# Fitting a minibinder to a ferredoxin-type protein from Edwardsiella

The surface covered by this binder was a patch of loops, with short stretches of strand and helix, on a 4Fe-4S ferredoxin-type domain-containing protein from Edwardsiella. It offered a mix of hydrophobic side chains, acidic groups and exposed backbone. Nothing here was measured: every structure and outcome was a computed prediction.

Target sequence: MRDRRDERYYRAWMTHRHVSRRGLLRGLLGGGRQAQRQAALISECRAAGRPPYALAEAAFLACCDGCGECVDACPYGLIALHEGHAWLDIAFCACDTQRCRACVDACPTGALQPWLPADTAWRPQVGPHCLGRYAACRLCQRACPQQALRFDDAGQPQLEESACDGCGQCKIACHDGHLQLVAAVARGRG

Starting design, a helical minibinder of 65 residues: QKELLKYILKEIKRYKKFKKRLKKKEKKGEMSEKTKENIKQAKLTFIKKFKHHGPYFKLVLKLIN

The two are predicted to dock like this:
Amino acid sequence: MRDRRDERYYRAWMTHRHVSRRGLLRGLLGGGRQAQRQAALISECRAAGRPPYALAEAAFLACCDGCGECVDACPYGLIALHEGHAWLDIAFCACDTQRCRACVDACPTGALQPWLPADTAWRPQVGPHCLGRYAACRLCQRACPQQALRFDDAGQPQLEESACDGCGQCKIACHDGHLQLVAAVARGRG
Amino acid sequence: QKELLKYILKEIKRYKKFKKRLKKKEKKGEMSEKTKENIKQAKLTFIKKFKHHGPYFKLVLKLIN
């Protein structure tokens, strides 16, 4: 069992290294490679909803085989298989991005990597009817474990995006449901 | 109004799938304190999305039990 997992990870790693030589030559030859990079970045944004230690989307899809080990390992029940790959659903509960490593520790193929910063690729967006001005509500700020939210002079929450890891605690804390999560790009996926 | 009902039914289905996943963990004896807390939190988080939609709020409460 562990020998198979190590062999699969090794194969994926070797494939990744050898593809870089061909990719390098295309990059030297022209702008077609830049267009491919832009399309890959757009695809990565649309694929928000991977476990918080996931590789960038193209590499994640190359490595994840849908084994379900992360599904079973998640203590919050947040991970399911969607179209044969791991998918994170934080619509109802937050991910413990600061402390939990259950999904990455269980992953046998390397689609999740422990050296990546934990980041769900979700970011909060506040609706226009937030109670911050009229009721002095600060629940989302108080709930943020990264202290990524500040309130401006109009009483509206403002996100420091570089501090946010997409855990979803602010959405859970909002009493009237004025926060939603929108797709973004996970930090440190180059 | 038809689109709002469609959205609510879709979200109820998504919530029931999430709840079923957690119940499966419970049957396998893998229930942790975190999982028990998540069951409580998920219900509250789902309900508050609809608390301002009068007749749909009662429907949501009926269908998620």
């Amino acid at each position: 069992m562990r020998d198979r997992r190590d062999e699969r990870y090794y194969r994926a790693w070797m494939t990744h290294r050898h593809v870089s030589r061909r990719g390098l030559l295309r990059g030297l030859l022209g702008g077609g490679r830049q267009a491919q990079r832009q399309a890959a970045l757009i695809s990565e944004c649309r694929a928000a909803g991977r476990p918080p230690y996931a590789l960038a989307e193209a590499a994640f899809l190359a490595c994840c085989d849908g084994c379900g080990e992360c599904v079973d390992a998640c203590p919050y029940g947040l991970i399911a298989l969607h179209e044969g790959h791991a998918w994170l659903d934080i619509a109802f509960c937050a991910c413990d991005t600061q402390r939990c490593r259950a999904c990455v520790d269980a992953c046998p193929t390397g689609a999740l990597q422990p050296w990546l910063p934990a980041d769900t690729a979700w970011r909060p967006q506040v609706g226009p009817h937030c109670l911050g001005r009229y009721a002095a509500c600060r629940l989302c700020q108080r709930a943020c474990p990264q202290q990524a939210l500040r309130f401006d002079d109009a009483g509206q929450p403002q996100l420091e995006e570089s501090a946010c890891d997409g855990c979803g605690q602010c959405k859970i804390a909002c009493h009237d449901g004025h926060l939603q999560l929108v797709a973004a790009v996970a930090r440190g996926r180059g | 109004q038809k689109e709002l009902l469609k959205y609510i039914l879709k979200e109820i289905k998504r919530y029931k799938k999430f709840k079923k996943r957690l119940k499966k963990k419970e049957k396998k004896g893998e229930m942790s304190e975190k999982t028990k807390e998540n069951i409580k939190q998920a219900k509250l988080t789902f309900i508050k999305k609809f608390k301002h939609h009068g007749p749909y709020f009662k429907l949501v409460l009926k269908l998620i039990n």

On the binder's first helix, R14, Y15 and F18 lay against target F92, with R14 also forming a salt bridge to target D89. On the second helix, K34 rested on target P75 and Y76, while T35, N38, T45 and K48 made hydrogen bonds to the target's backbone. Below, residues belong to the binder unless labelled as the target's.

1. Per the model, F18Q probably impaired recognition of the target severely. In the starting design, this first-helix phenylalanine nestled against target L78, F92 and C93, but with glutamine no reliable binding pose emerged. A polar amide was presumably a poor substitute for a broad, oily ring among such neighbours. The starting design was kept.

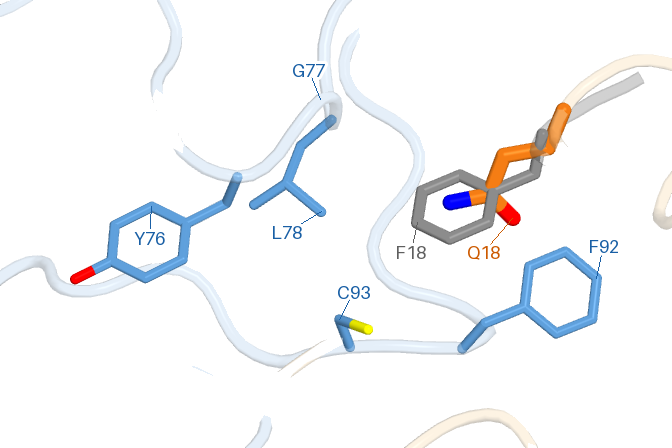
F18Q laid onto the earlier pose, with the old side chain in gray, the new one in orange and target residues, including L78, F92 and C93, in blue. These views use one predicted model apiece and draw its polar contacts as dashes; only those that persist from model to model count as bonds in the text.

2. The pair F18I and K23E was predicted to be highly unfavorable for binding. K23, also on the first helix, had made no lasting contact with the target, and the variant could not be placed with confidence. Isoleucine is hydrophobic, but its smaller, branched shape may not have filled the ring's space, although the charge reversal at position 23 could also have contributed. Neither mutation was kept.

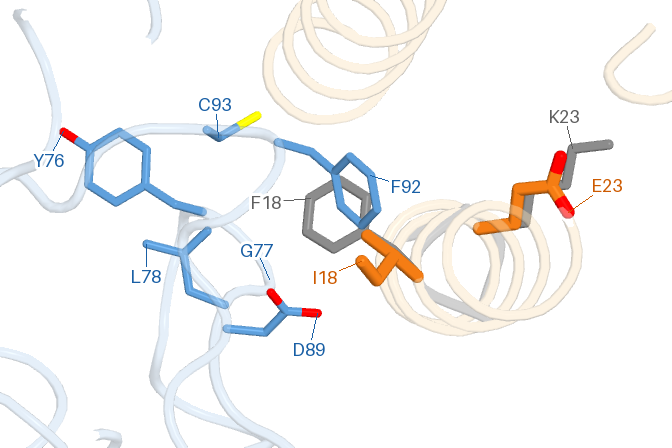
F18I and K23E laid onto the earlier pose, with target L78, D89, F92 and C93.

3. For the variant with L4F and K48R, predicted binding to the target improved. K48 had hydrogen-bonded to the backbone of target I172 and C174, whereas R48 lay against target H175 and bonded to its backbone, a dual role that suits arginine's flat guanidinium group. On the first helix, L4 had lacked a steady partner, but F4 reached target Q38, L41 and I42. The binder shifted, and E3 and Y7 met that stretch too. Either mutation could have been responsible, and both entered the best design so far.

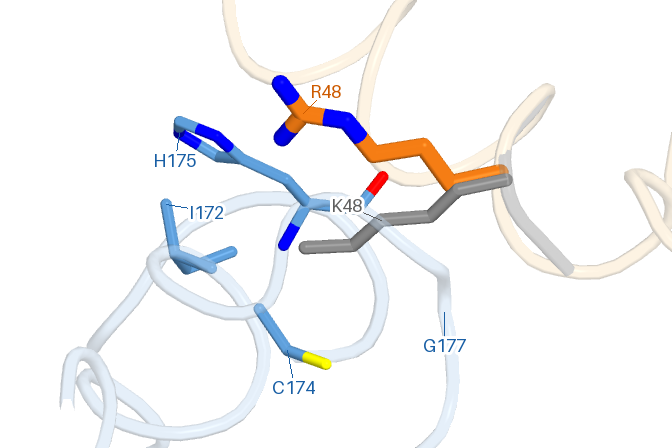
K48R beside target I172, C174 and H175, with the old binder laid onto the new pose.

4. Following F18Q in this new background, the modelled complex was far less stable. The ring had been touching target G77, F92 and C93, and without it the model again found no convincing placement. The recent additions apparently could not make up for the lost packing, so F18 stayed.

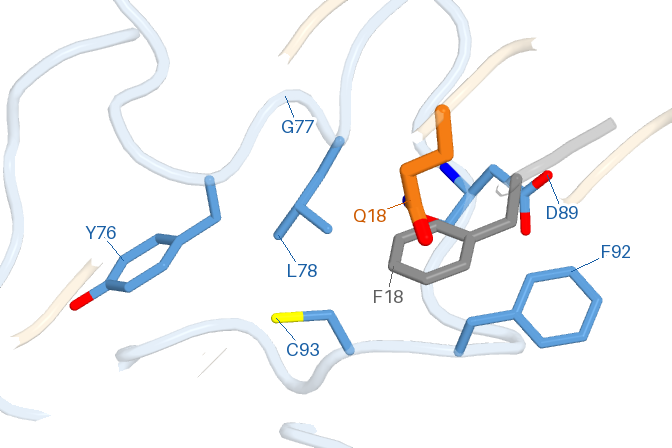
F18Q among target G77, L78, F92 and C93.

5. According to the model, K40I probably enhanced recognition of the target. Neither lysine nor isoleucine at this second-helix position held a steady contact, so the cause was not evident locally. The pose moved, however: F18 gained target L78 and D89, and R21 formed a salt bridge with that aspartate, while E3 and F4 let go of the stretch around target L41. With K40I, this became the best design so far.

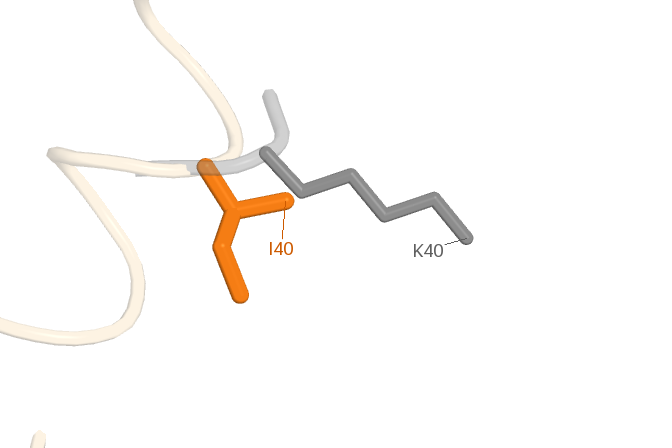
K40I, with no target residue near enough to draw.

6. Together, R21H, K49P and K51R were about neutral for predicted binding. H21 traded the salt bridge with target D89 for hydrogen bonds to the backbone of target G77 and I79. In the loop after the second helix, R51 preserved the salt bridge to target D176 but lost lysine's hydrogen bond to the backbone of target H175. Position 49 only grazed the target either way. Gains and losses may have cancelled, and the mutations were not carried forward.

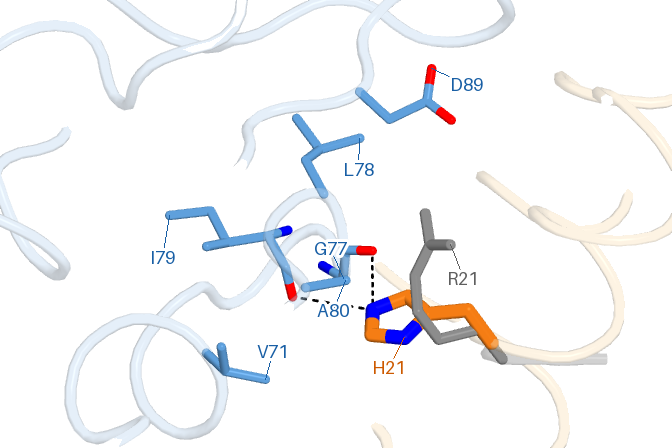
R21H with target G77, I79, A80 and D89.

7. For the F4M variant, modelled binding persisted essentially unchanged. By now F4 had no regular contact with the target, and methionine made none either, which suggested that the ring was dispensable in this pose. The best design so far retained F4.

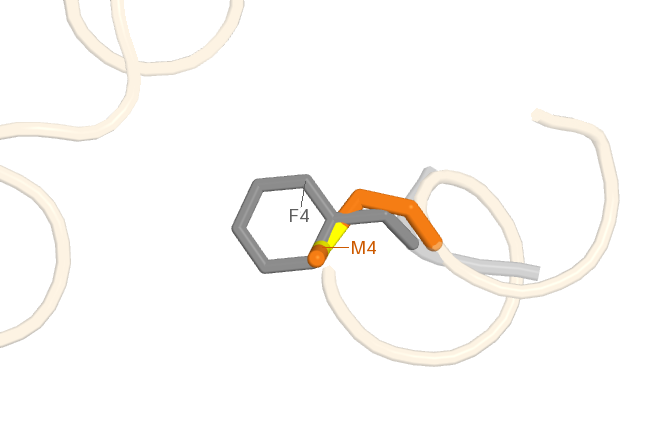
F4M, with no target residue within drawing range.

8. Following K34L, the complex was predicted to be much less stable. Lysine had lain along target P75 and Y76, while leucine merely brushed the tyrosine. The binder shifted, with R14 replacing R21 as the salt-bridge partner of target D89. Lysine's long, flexible carbon chain can rest on rings while its charged tip stays in water, a fit that shorter, branched leucine perhaps could not copy. K34 was retained.

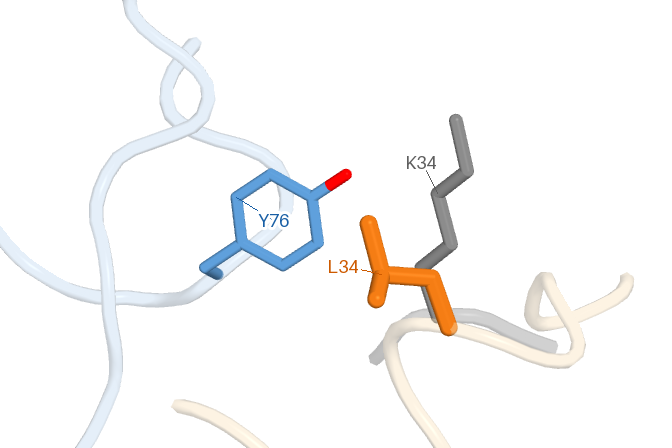
K34L next to target Y76, with the old binder laid onto the new pose.

9. In the model, combining K6E with F18Q probably weakened recognition of the target drastically. K6, early in the first helix, had no steady partner, whereas F18 had been pressed against target L78, D89, F92 and C93. No trustworthy pose was found. Since F18Q alone had already done this twice, it was the likely cause, and little could be learned about K6E. The variant was dropped.

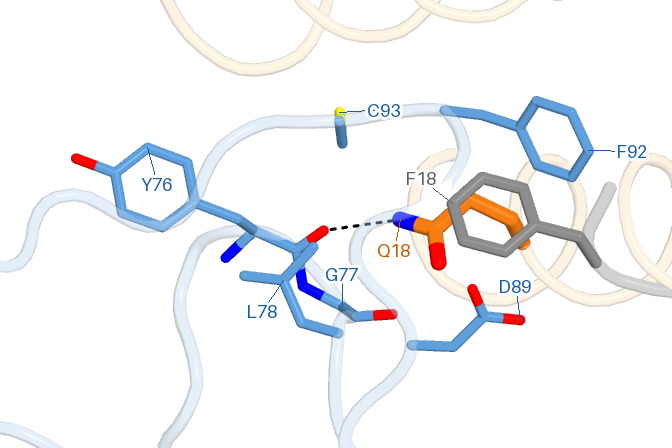
F18Q with target L78, D89, F92 and C93.

10. S32E was strongly unfavorable for computed binding. From the loop between the first two helices, serine had hydrogen-bonded to the backbone of target P75. Glutamate made no lasting contact, and K34 also lost its hold on that proline. A small hydroxyl can donate a hydrogen bond to a backbone carbonyl, while a carboxylate cannot, which may explain the loss. S32 stayed.

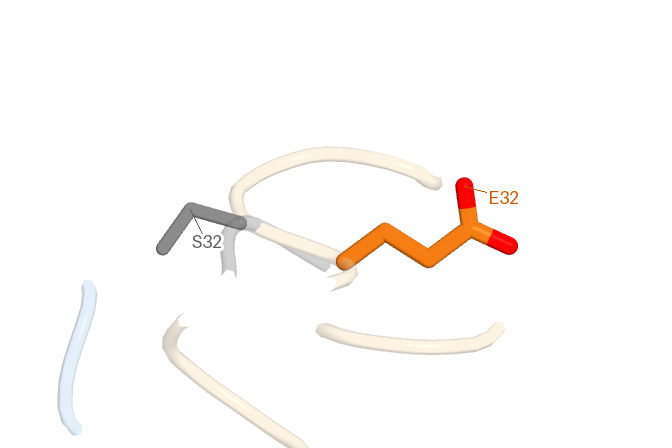
S32E, with the old binder laid onto the new pose and no target residue close enough to show.

11. For the variant carrying Y7F, K34N and F46V, predicted binding deteriorated sharply. Position 7 had no steady contact before or after, and V46 on the second helix still met target F92, as F46 had. N34, however, gave up target P75 and Y76, and F18 lost target L78 and D89. The resemblance to variant 8 made K34N a suspect, though the smaller side chain at position 46 may also have mattered. All three mutations were discarded.

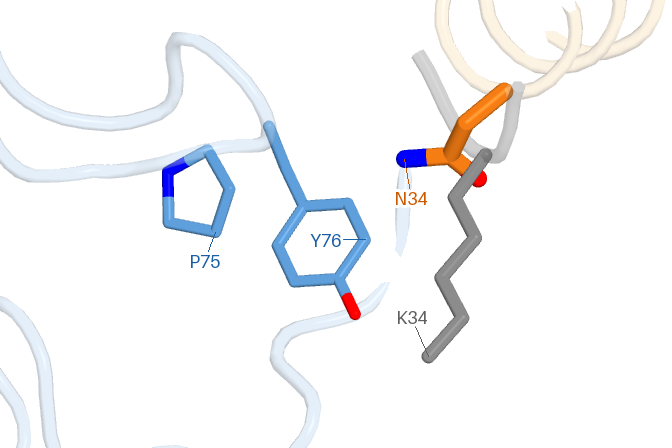
K34N near target P75 and Y76, with the old binder laid onto the new pose.

12. After Y7Q, E11K and A42K, the computed complex was far less stable. Q7 stayed clear of the target, while both new lysines leaned on target F92, which their predecessors had only skimmed. But K42, on the second helix, also brought its positive charge close to target K171, and the pose shifted. Repulsion or crowding where a small alanine had been was plausible, though never tested alone. The best design so far was unchanged.

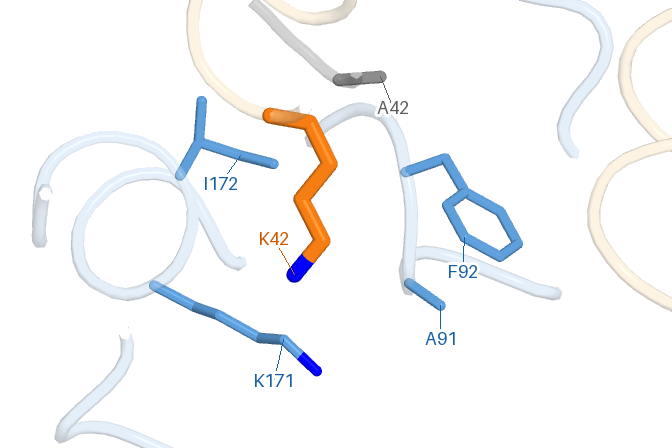
A42K with target F92, K171 and I172, the old binder laid onto the new pose.

13. Per the model, F4M, K6E and F46M together probably enhanced recognition of the target. Positions 4 and 6 made no steady contact before or after, and M46 sat against target F92 just as phenylalanine had. Flexible methionine may have moulded better to that ring, or E6 may have eased repulsion within a lysine-rich helix, but the contacts did not settle the matter. F4M alone had made little difference in variant 7. All three mutations passed into the best design so far.

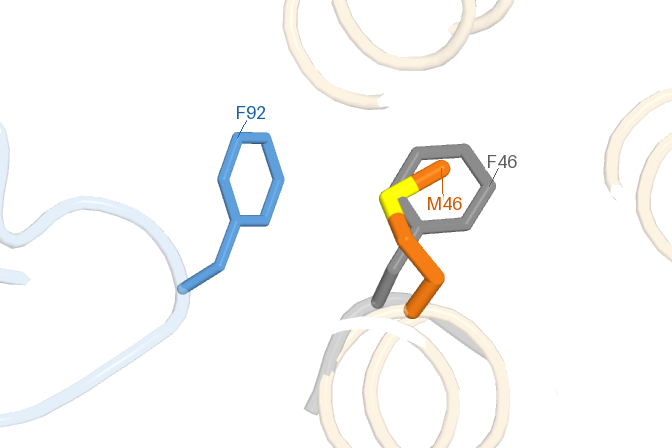
F46M beside target F92.

14. Pairing Q1S with K62S was predicted to be roughly neutral for binding. Position 1, at the start of the chain, and position 62, on the third helix, engaged the target with neither their old nor their new side chains. Polar swaps away from the interface presumably had little to alter, and these were not kept.

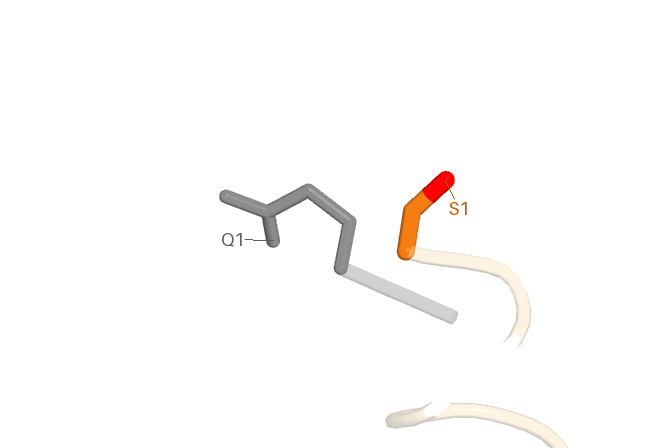
Q1S, with no target residue close enough to appear.

15. With Q1S alone, expected binding to the target stayed about the same. Serine, like glutamine, found no steady partner, which made it unlikely that the previous variant had hidden two opposing effects. Q1 remained.

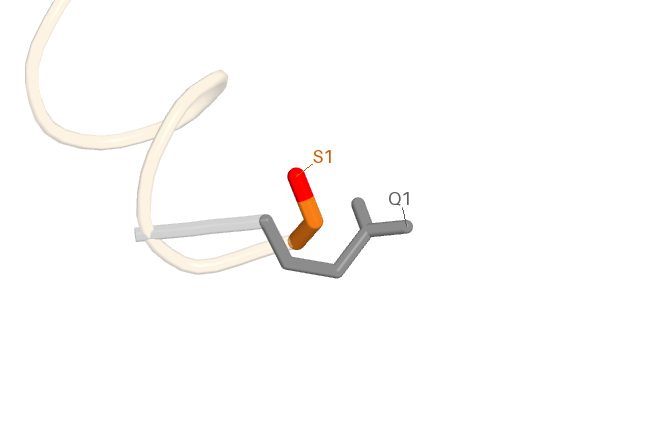
Q1S, drawn without target residues because none lay near enough.

16. Following E11Q and K34L, the modelled complex was much less stable. Position 11, on the first helix, touched target F92 only lightly in either form. L34 kept contact with target Y76 but lost target P75, and nearby contacts rearranged, with K25 giving up its hydrogen bond to the backbone of target V71. K34L had been very damaging alone in variant 8, so it was the likelier cause. Neither mutation was adopted.

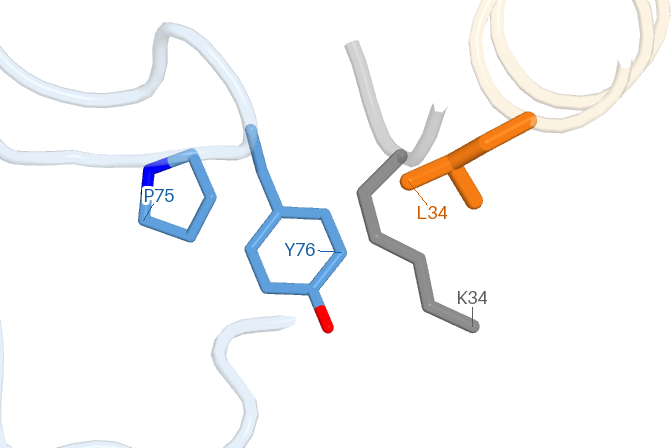
K34L with target P75 and Y76.

The best design overall was variant 13, which was predicted to bind far better than the starting design and differed from it by L4M, K6E, K40I, F46M and K48R.

Final sequence: QKEMLEYILKEIKRYKKFKKRLKKKEKKGEMSEKTKENIIQAKLTMIRKFKHHGPYFKLVLKLIN

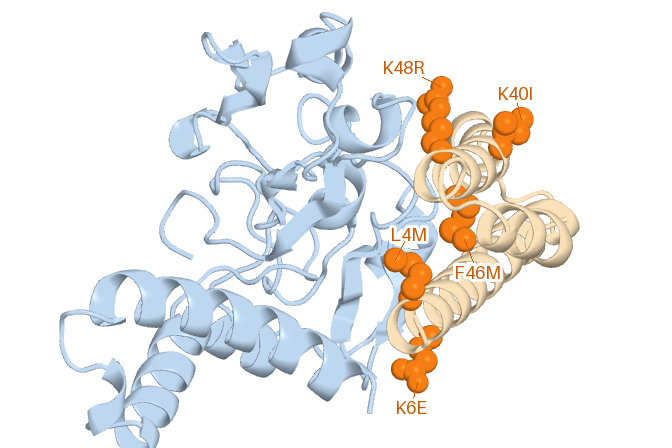
The whole final complex, with the target in pale blue, the binder in pale orange and side chains that differ from the start as orange spheres.

What this target wanted, as far as the predictions could tell, was close hydrophobic packing around target F92. They favored phenylalanine at binder position 18, supported in the final design by R14, Y15, A42, T45 and M46. At target P75 and Y76, they favored a small hydrogen-bond donor at binder position 32 and lysine's long chain at 34, with T35 and N38 bonding to the target's backbone. At the other edge, the best design placed R48 against target H175 and a positive charge at position 51 beside target D176, where either lysine or arginine formed the salt bridge.

The predictions argued against glutamine at binder position 18, glutamate at 32 and leucine at 34. Isoleucine at 18, asparagine at 34 and a lysine at 42, close to target K171, also looked risky, although each was tried only alongside other mutations. The binder's ends appeared more tolerant, yet K40I showed that a residue with no steady contact of its own could still change the pose and the predicted binding.